The target is a bacterial DUF1330 domain-containing protein.

Target sequence: MAHIDPEREAWEAFKSLPRDQPIHMLNLIRLKPKAEYPEGHPDHGKDLTGLDAYRAYGRTTAPIFKRLGGRQVWAGKPQVMVTGPQSEAWDLAFIAEYPNADAFIAMVRDPEYRELVQHRTAGVADSRLLRLSPLEPGEGFGE

Starting nanobody, numbered sequentially along the chain: QVQLQESGGGLVQPGGSLRLSCAASGTDSSIGFMGWYRQAPGKERELVASITSYGDTYYAESVEGRFTISRDNVKNTLYLQMNSLKPEDTAMYYCRDHFDDSWGQGTQVTVSS

Computed backbone of the complex, before any changes:
Amino acid sequence: MAHIDPEREAWEAFKSLPRDQPIHMLNLIRLKPKAEYPEGHPDHGKDLTGLDAYRAYGRTTAPIFKRLGGRQVWAGKPQVMVTGPQSEAWDLAFIAEYPNADAFIAMVRDPEYRELVQHRTAGVADSRLLRLSPLEPGEGFGE
Amino acid sequence: QVQLQESGGGLVQPGGSLRLSCAASGTDSSIGFMGWYRQAPGKERELVASITSYGDTYYAESVEGRFTISRDNVKNTLYLQMNSLKPEDTAMYYCRDHFDDSWGQGTQVTVSS
């Protein structure tokens, strides 16, 4: 089963957590080899890969993201799943920081964002989006 | 920054086969999400095949069943096996690293009697 958009129960849980502290949103993205835009979209039928579509999503939503205080705080290029289901594969991995949960909610509800998210939908085959409370990096989780 | 070098092009008769190679090098030369494109004279560059970091593939309708994209992660090399070549396959072929948005210089494939 593919996971593209927030699910109703998880979204309610997200909104019920503290909304006045910074959050980290861990993203794992699996891309389509060919982007799939609906009929009527300007990019329908174009020779675009899923990564082309995802980059269009990132480029076009960047002003909204930055205006709300978002920034990417970590990125990695996935290479191999060392432990995990062999069927689980990722093309992109990154963490976005928001100043609080309300900033993330405001982005998702922004009317311009809701149009631009079609680029993400066209490019993404599967995804994980995990809300984290930021911790100071240190010597790991040892005591 | 990735540098891409295509090879394996040439002149071949209809029905023949060629294997294109795209070697990646540079400070961060690991390859993942890759594509082969082609451009025939007077035409726009078109996507021929793509492969994601974990092996999901796409083929243009005009080449499906005849071309195979593959990757060797140890050698950092992308391949395009082209079988049952037709005159319509004549073009300059380019590899692209989608993550780095880098292009090779191209290799010419000419299918002619």
């Amino acid at each position: 089963m593919a996971h593209i958009d927030p699910e109703r129960e998880a979204w309610e849980a997200f909104k019920s957590l503290p909304r006045d502290q910074p959050i980290h949103m861990l993203n794992l993205i699996r891309l389509k080899p060919k982007a799939e835009y609906p009929e009527g979209h300007p990019d329908h039928g174009k020779d675009l890969t899923g990564l082309d579509a995802y980059r269009a999503y990132g480029r076009t939503t960047a002003p909204i993201f930055k205006r709300l205080g978002g920034r990417q705080v970590w990125a990695g290029k996935p290479q191999v799943m060392v432990t995990g289901p062999q069927s689980e594969a990722w093309d992109l991995a990154f963490i976005a920081e928001y100043p609080n949960a309300d900033a993330f909610i405001a982005m998702v509800r922004d009317p311009e964002y809701r149009e631009l998210v079609q680029h993400r939908t066209a490019g993404v085959a599967d995804s994980r989006l995990l809300r984290l409370s930021p911790l100071e990096p240190g010597e790991g989780f040892g005591e | 920054q990735v540098q891409l070098q295509e090879s394996g092009g040439g002149l071949v008769q209809p029905g023949g086969s060629l294997r294109l190679s795209c070697a990646a090098s540079g400070t961060d030369s690991s390859i993942g999400f890759m594509g082969w494109y082609r451009q025939a004279p007077g035409k726009e560059r078109e996507l021929v095949a793509s492969i994601t970091s974990y092996g999901d593939t796409y083929y243009a309708e005009s080449v499906e069943g005849r071309f195979t994209i593959s990757r060797d992660n140890v050698k950092n090399t992308l391949y395009l096996q082209m079988n049952s070549l037709k005159p319509e396959d004549t073009a300059m072929y380019y590899c692209r690293d989608h993550f780095d948005d880098s292009w090779g210089q191209g290799t010419q494939v000419t299918v002619s009697s």

All structures and binding effects here are computed rather than measured.

## Mutant 1: Y54H

The binder's Tyr54, in CDR2, rests against target Ala89 and Trp90. Bearing Y54H, the binder is predicted to bind about as strongly as before, so the starting design remains the parent. Histidine keeps both contacts and adds a hydrogen bond to the Trp90 backbone, with no apparent net benefit.

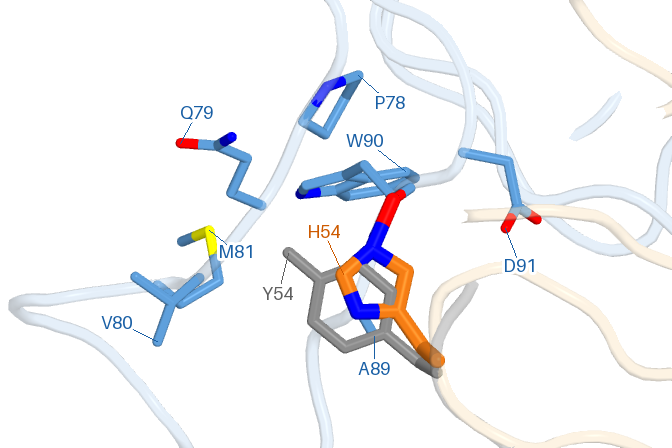
Y54H near target Ala89, Trp90 and Asp91, with the old side chain gray, the new one orange and target residues blue. Throughout, dashed lines are the polar contacts of just the one model drawn; only those that persist from model to model count as bonds in the text.

## Mutant 2: D100A

Asp100, in the binder's CDR3, only grazes target Arg55. For D100A, the predicted outcome is a gain of affinity, and this mutant becomes the parent. Alanine is just as peripheral, but binder Tyr54 gains a hydrogen bond to target Arg30, and binder Phe99 now reaches target Leu51 and Asp91. The benefit is probably indirect, with removal of the charge letting the loops settle differently.

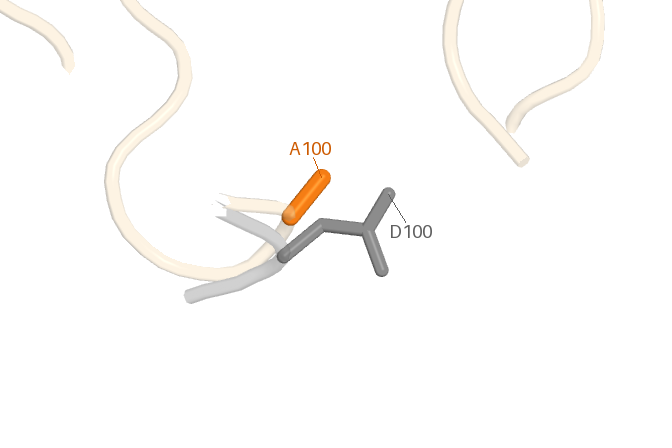
D100A, with no target residue near enough to draw.

## Mutant 3: S53A+D56R

In CDR2, Ser53 hydrogen-bonds to target Asp91 through both backbone and side chain, while Asp56 forms a salt bridge with target Arg30 and lies against Pro33. Following S53A+D56R, predicted binding is enhanced, and both swaps join D100A in the parent.

Ala53 keeps the backbone bond and packs against Asp91; Arg56 keeps the Pro33 contact without the salt bridge. The contacts gained with D100A disappear, but CDR1 engages more closely: Asp28 presses against target Lys77, and Ser30 hydrogen-bonds to Lys77 and Gln79. That may outweigh the losses, though this mutant cannot divide the credit between its swaps.

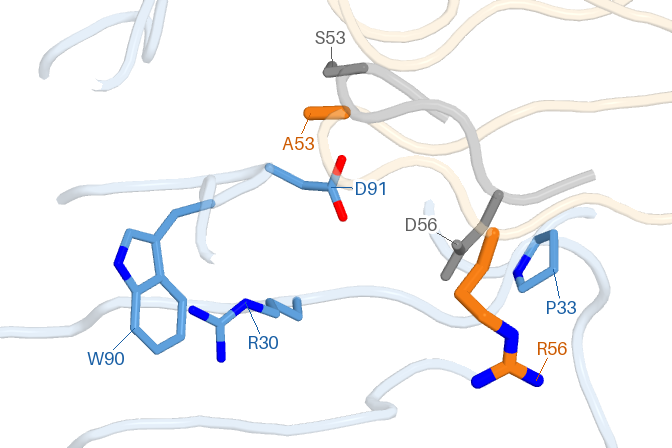
S53A+D56R beside target Arg30, Pro33, Trp90 and Asp91.

## Mutant 4: T52V+H98F

Thr52 of CDR2 touches target Pro33. His98 of CDR3 hydrogen-bonds to target Thr49, packs against Thr49 and Leu51, and bonds to Arg55 through its backbone. With T52V+H98F, the binder is expected to bind far less strongly, and the parent stands. No reliable bound structure emerges. Both swaps remove hydrogen-bonding groups, and either could be responsible.

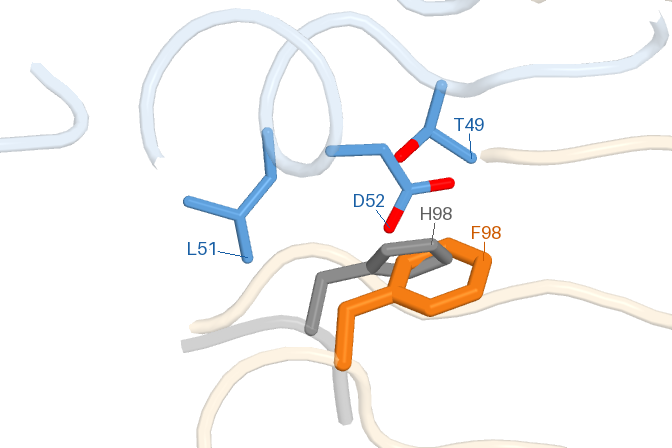
H98F beside target Thr49, Leu51 and Asp52.

## Mutant 5: D28T+S30R

In CDR1, Asp28 forms a salt bridge with target Lys77, and Ser30 hydrogen-bonds to Lys77 and Gln79. The prediction for D28T+S30R is a large loss of affinity, so the pair is dropped. Thr28 makes no consistent contact, Arg30 of the binder only brushes Lys77, and some packing elsewhere goes too. Removing a negative charge and adding a positive one plausibly suits that lysine poorly.

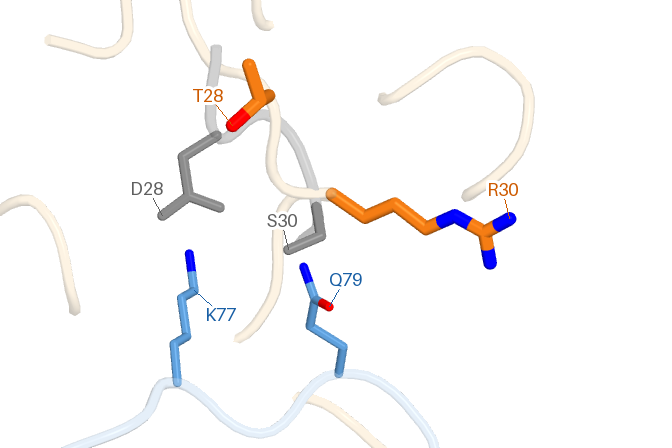
D28T+S30R beside target Lys77 and Gln79.

## Mutant 6: F33A+T57S

Phe33 of CDR1 sits among target Leu31, Lys32, Pro33, Thr49 and Leu51, while Thr57 of CDR2 hardly reaches Pro33. After F33A+T57S, modelled binding is greatly reduced, and the parent stays. The binder has no dependable placement. Losing the ring from a largely nonpolar patch is the obvious suspect, but T57S may contribute.

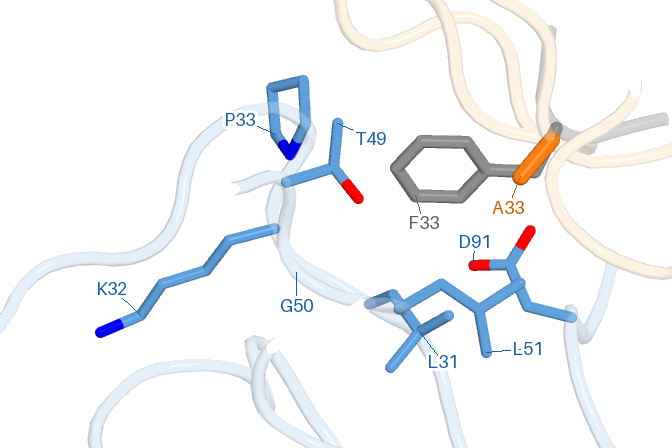
F33A among target Leu31, Lys32, Pro33, Thr49 and Leu51.

## Mutant 7: D28N+A53S

Binder Asp28 pairs with target Lys77, and binder Ala53 lies against target Asp91. Carrying D28N+A53S, the binder is predicted to bind much more weakly, and neither swap is kept. Neutral Asn28 scarcely meets Lys77, and binder Ser30 loses a hydrogen bond to it. Ser53 regains its side-chain bond to Asp91, which apparently cannot offset the looser CDR1.

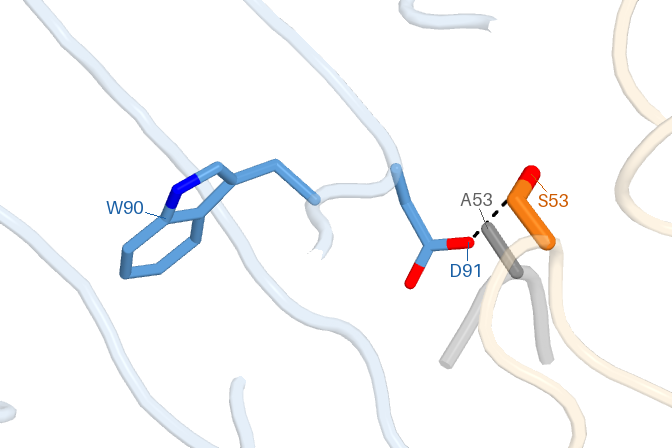
A53S beside target Trp90 and Asp91.

## Mutant 8: F99K

Phe99 of CDR3 packs against target Lys77 and Leu92, and its backbone hydrogen-bonds to Arg55. For F99K, the computed outcome is a steep loss of affinity, leaving the parent unchanged. The complex cannot be modelled with confidence. Lysine likely fails to replace the ring's packing, and it brings positive charge near Arg55 and Lys77.

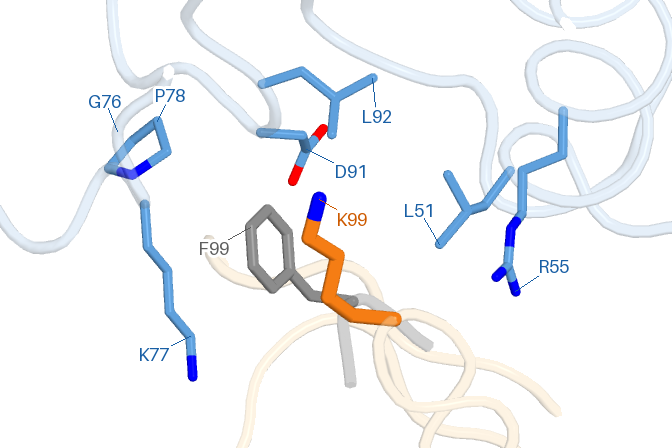
F99K near target Leu51, Arg55, Lys77 and Leu92.

## Mutant 9: F33G+Y58S

Binder Phe33 covers the patch around target Leu31 and Leu51, and Tyr58 of CDR2 leans on target Pro33 and Lys34. Following F33G+Y58S, predicted binding falls sharply, and the mutant is set aside. No trustworthy arrangement is found. Removing two rings around Pro33 probably costs too much contact surface, though their shares are unknown.

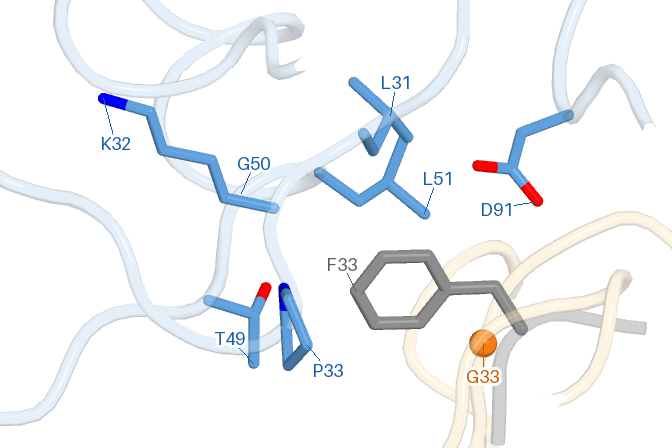
F33G among target Leu31, Lys32, Pro33, Thr49 and Leu51.

## Mutant 10: T57I

Binder Thr57 makes only glancing contact with target Pro33. Bearing T57I, the binder is expected to bind far less strongly, so threonine stays. Isoleucine touches Pro33 just as lightly, yet binder Asp28 loses its salt bridge and packing with target Lys77, and Ser30 loses a hydrogen bond there. The contacts at position 57 do not explain this.

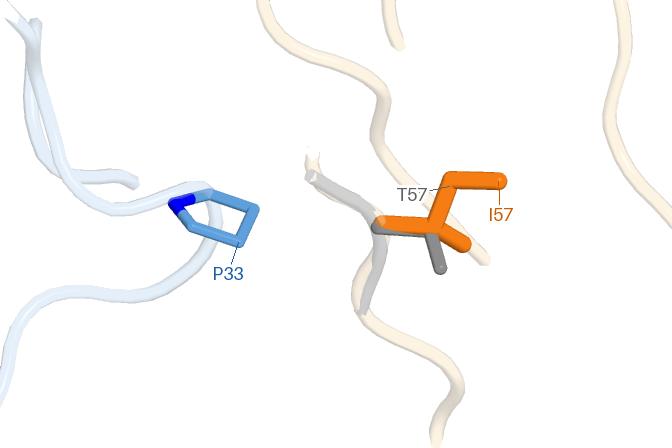
T57I beside target Pro33.

## Mutant 11: D28Y+F33L

Both positions are in CDR1, with Asp28 at target Lys77 and Phe33 between target Pro33 and Leu51. The predicted outcome for D28Y+F33L is a large loss of affinity, and the parent is retained. The binder's position becomes uncertain. Tyrosine cannot form the salt bridge, and leucine may fill the patch less well than a flat ring; the two effects cannot be separated.

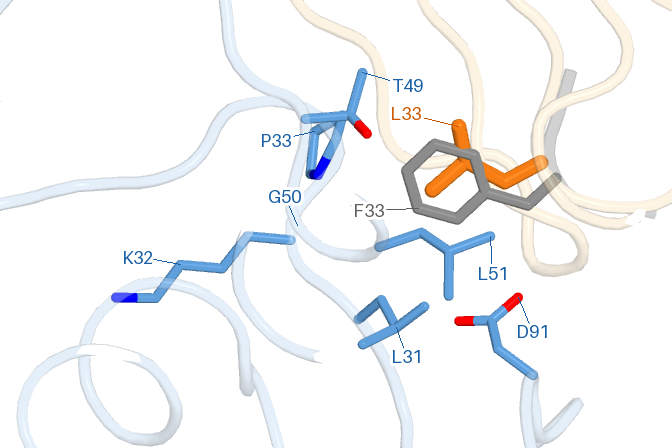
F33L among target Leu31, Lys32, Pro33, Thr49 and Leu51.

## Mutant 12: R56L+Y58S

Binder Arg56 and Tyr58 both lie against target Pro33, and Tyr58 extends to Lys34. After R56L+Y58S, computed binding is much reduced, and neither swap goes forward. Both new residues still touch Pro33, as binder Ser50 now does, but Ser58 misses Lys34. Framework Leu47 also loses target Lys34 and Thr49, and Phe33 loses target Lys32. Contact with the proline alone seems insufficient to hold this loop.

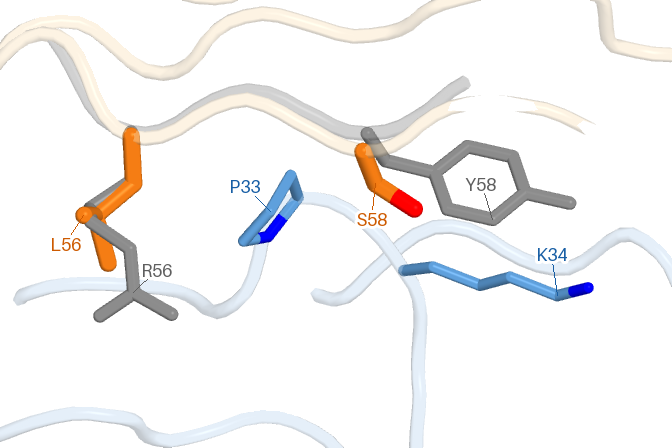
R56L+Y58S beside target Pro33 and Lys34.

## Mutant 13: Y54N+H98Y

In the current parent, Tyr54 packs against target Arg30, Leu31, Ala89 and Asp91 and hydrogen-bonds to the Leu31 backbone; His98 hydrogen-bonds to target Thr49. With Y54N+H98Y, the binder is predicted to bind much less strongly, so the parent stands. The shorter Asn54 keeps only Arg30 and Ala89, Tyr98 packs without the Thr49 bond, and CDR1 loosens from target Lys77. Either swap could account for the decline.

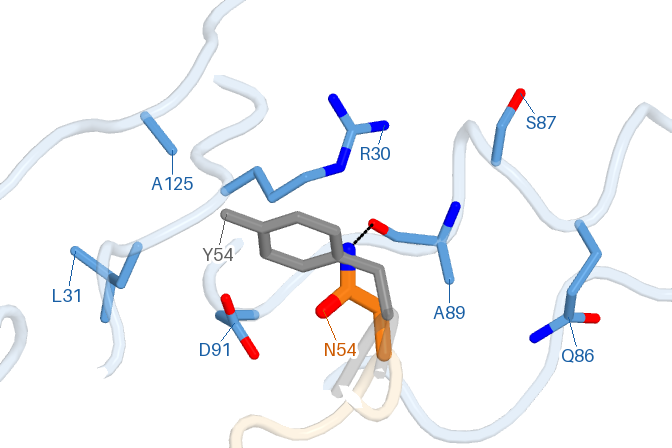
Y54N near target Arg30, Leu31, Ala89 and Asp91.

## Mutant 14: F33V+A53S

Binder Phe33 spans target Leu31, Pro33 and Leu51, and binder Ala53 meets target Asp91. For F33V+A53S, the expected outcome is a major loss of affinity, and the pair is discarded. There is no reliable complex to inspect. Valine may be too small for the patch, but serine at 53 also appears in the disfavored D28N+A53S.

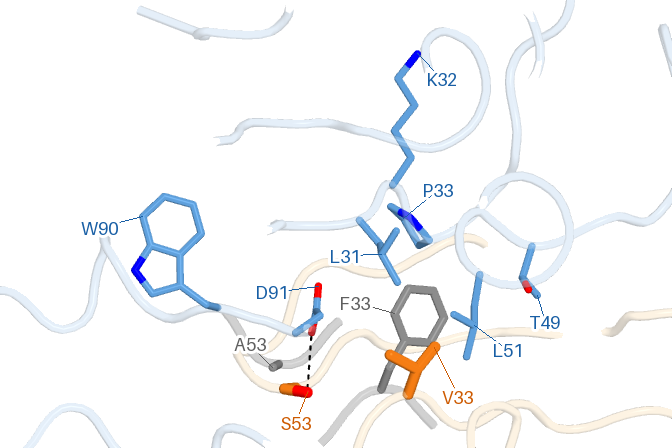
F33V+A53S near target Leu31, Pro33, Leu51 and Asp91.

## Mutant 15: H98L

Binder His98 both packs against and hydrogen-bonds to target Thr49, next to Leu51. Following H98L, predicted binding is reduced, and histidine stays. Leucine preserves the packing and the backbone bond to target Arg55 but loses the Thr49 bond, while binder Asp28 stops packing against target Lys77. Histidine's polar ring probably matters, consistent with the phenylalanine and tyrosine mutants.

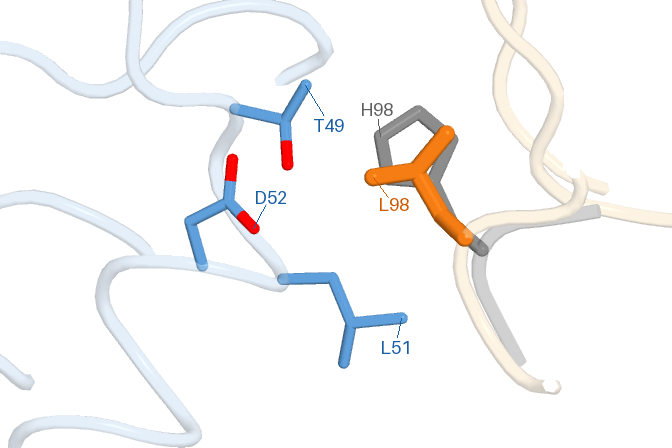
H98L beside target Thr49, Leu51 and Asp52.

## Mutant 16: S30V

The hydroxyl of binder Ser30 hydrogen-bonds to target Lys77 and Gln79. Bearing S30V, the binder is modelled as binding less strongly, so serine is kept. Valine retains the backbone bond to Lys77 and contact with Gln79, but both side-chain bonds vanish, along with binder Asp28's packing on Lys77. A small polar residue seems best suited here.

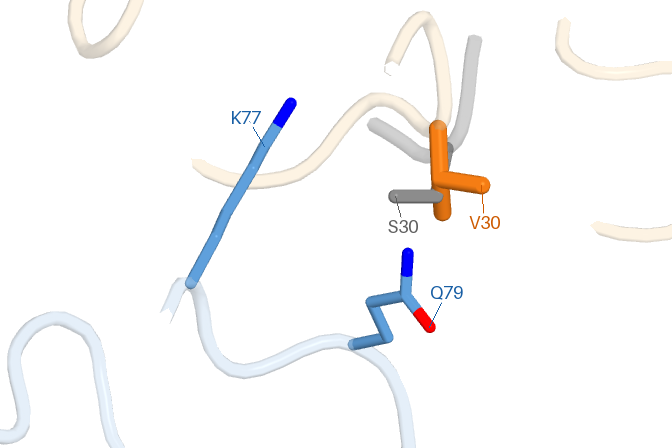
S30V beside target Lys77 and Gln79.

## Mutant 17: S50Q+F99Y

Ser50 of CDR2 hydrogen-bonds to the backbone of target Pro33, and binder Phe99 sits against target Lys77 and Leu92. The prediction for S50Q+F99Y is a large loss of affinity, and the parent is unchanged. No convincing bound structure results. Both swaps add bulk, so crowding at either site is possible.

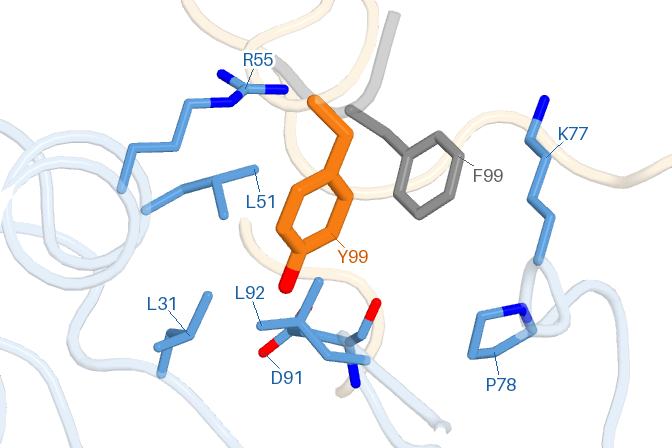
F99Y laid onto the parent's pose, near target Leu51, Arg55, Lys77 and Leu92.

## Mutant 18: A53S

Binder Ala53 packs against target Asp91 and bonds to it through the backbone. After A53S, predicted binding is greatly reduced, so alanine stays. Serine adds a hydrogen bond to Asp91, yet binder Asp28 loses packing on target Lys77, and binder Leu47 on target Thr49. The hydroxyl may shift how the binder sits. This reversal shows that alanine matters alongside Arg56, whose own contribution remains untested.

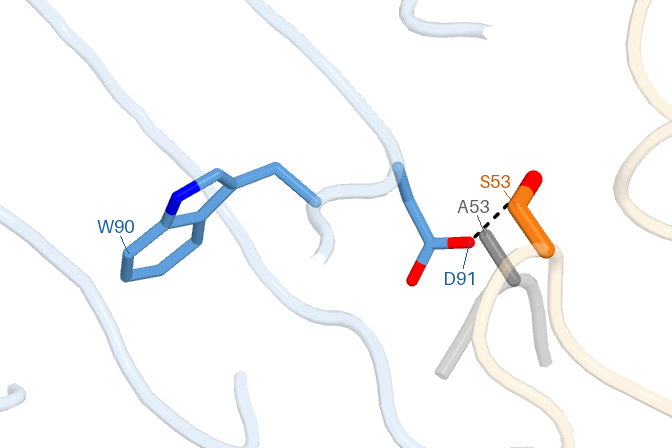
A53S next to target Trp90 and Asp91.

## The design and the target

The best design is mutant 3, carrying S53A+D56R+D100A, and it is predicted to bind far more strongly than the starting nanobody.

Final sequence: QVQLQESGGGLVQPGGSLRLSCAASGTDSSIGFMGWYRQAPGKERELVASITAYGRTYYAESVEGRFTISRDNVKNTLYLQMNSLKPEDTAMYYCRDHFADSWGQGTQVTVSS

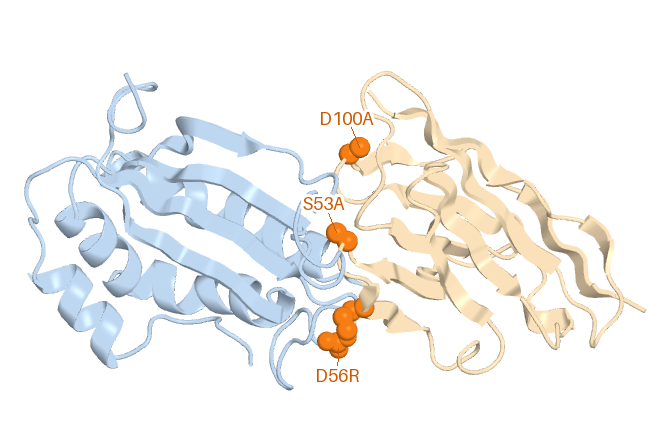
The final complex, with the target pale blue, the binder pale orange and changed side chains as orange spheres.

The predictions favor a binder that holds several target patches together. Around target Lys77 and Gln79, they favor an acidic residue at binder position 28 and a small hydrogen-bonding one at 30; many weaker mutants lose contact here, even when the swap lies elsewhere. Along target Leu31 to Lys34, they favor the rings of Phe33, Tyr54 and Tyr58, although the evidence for 33 and 58 comes only from paired swaps. In CDR3, they favor His98 for its bond to target Thr49 and Phe99 against target Lys77 and Leu92. Binder Leu47 and the salt bridge from Arg96 to target Asp52 also contribute contacts but are untested.

Alanine is preferred over serine at binder position 53 and over aspartate at 100. The predictions argue against lysine at 99, isoleucine at 57, and nonpolar replacements at 30 or 98. They also caution against choosing a residue for one extra hydrogen bond, since this target appears to reward the fit of the whole interface.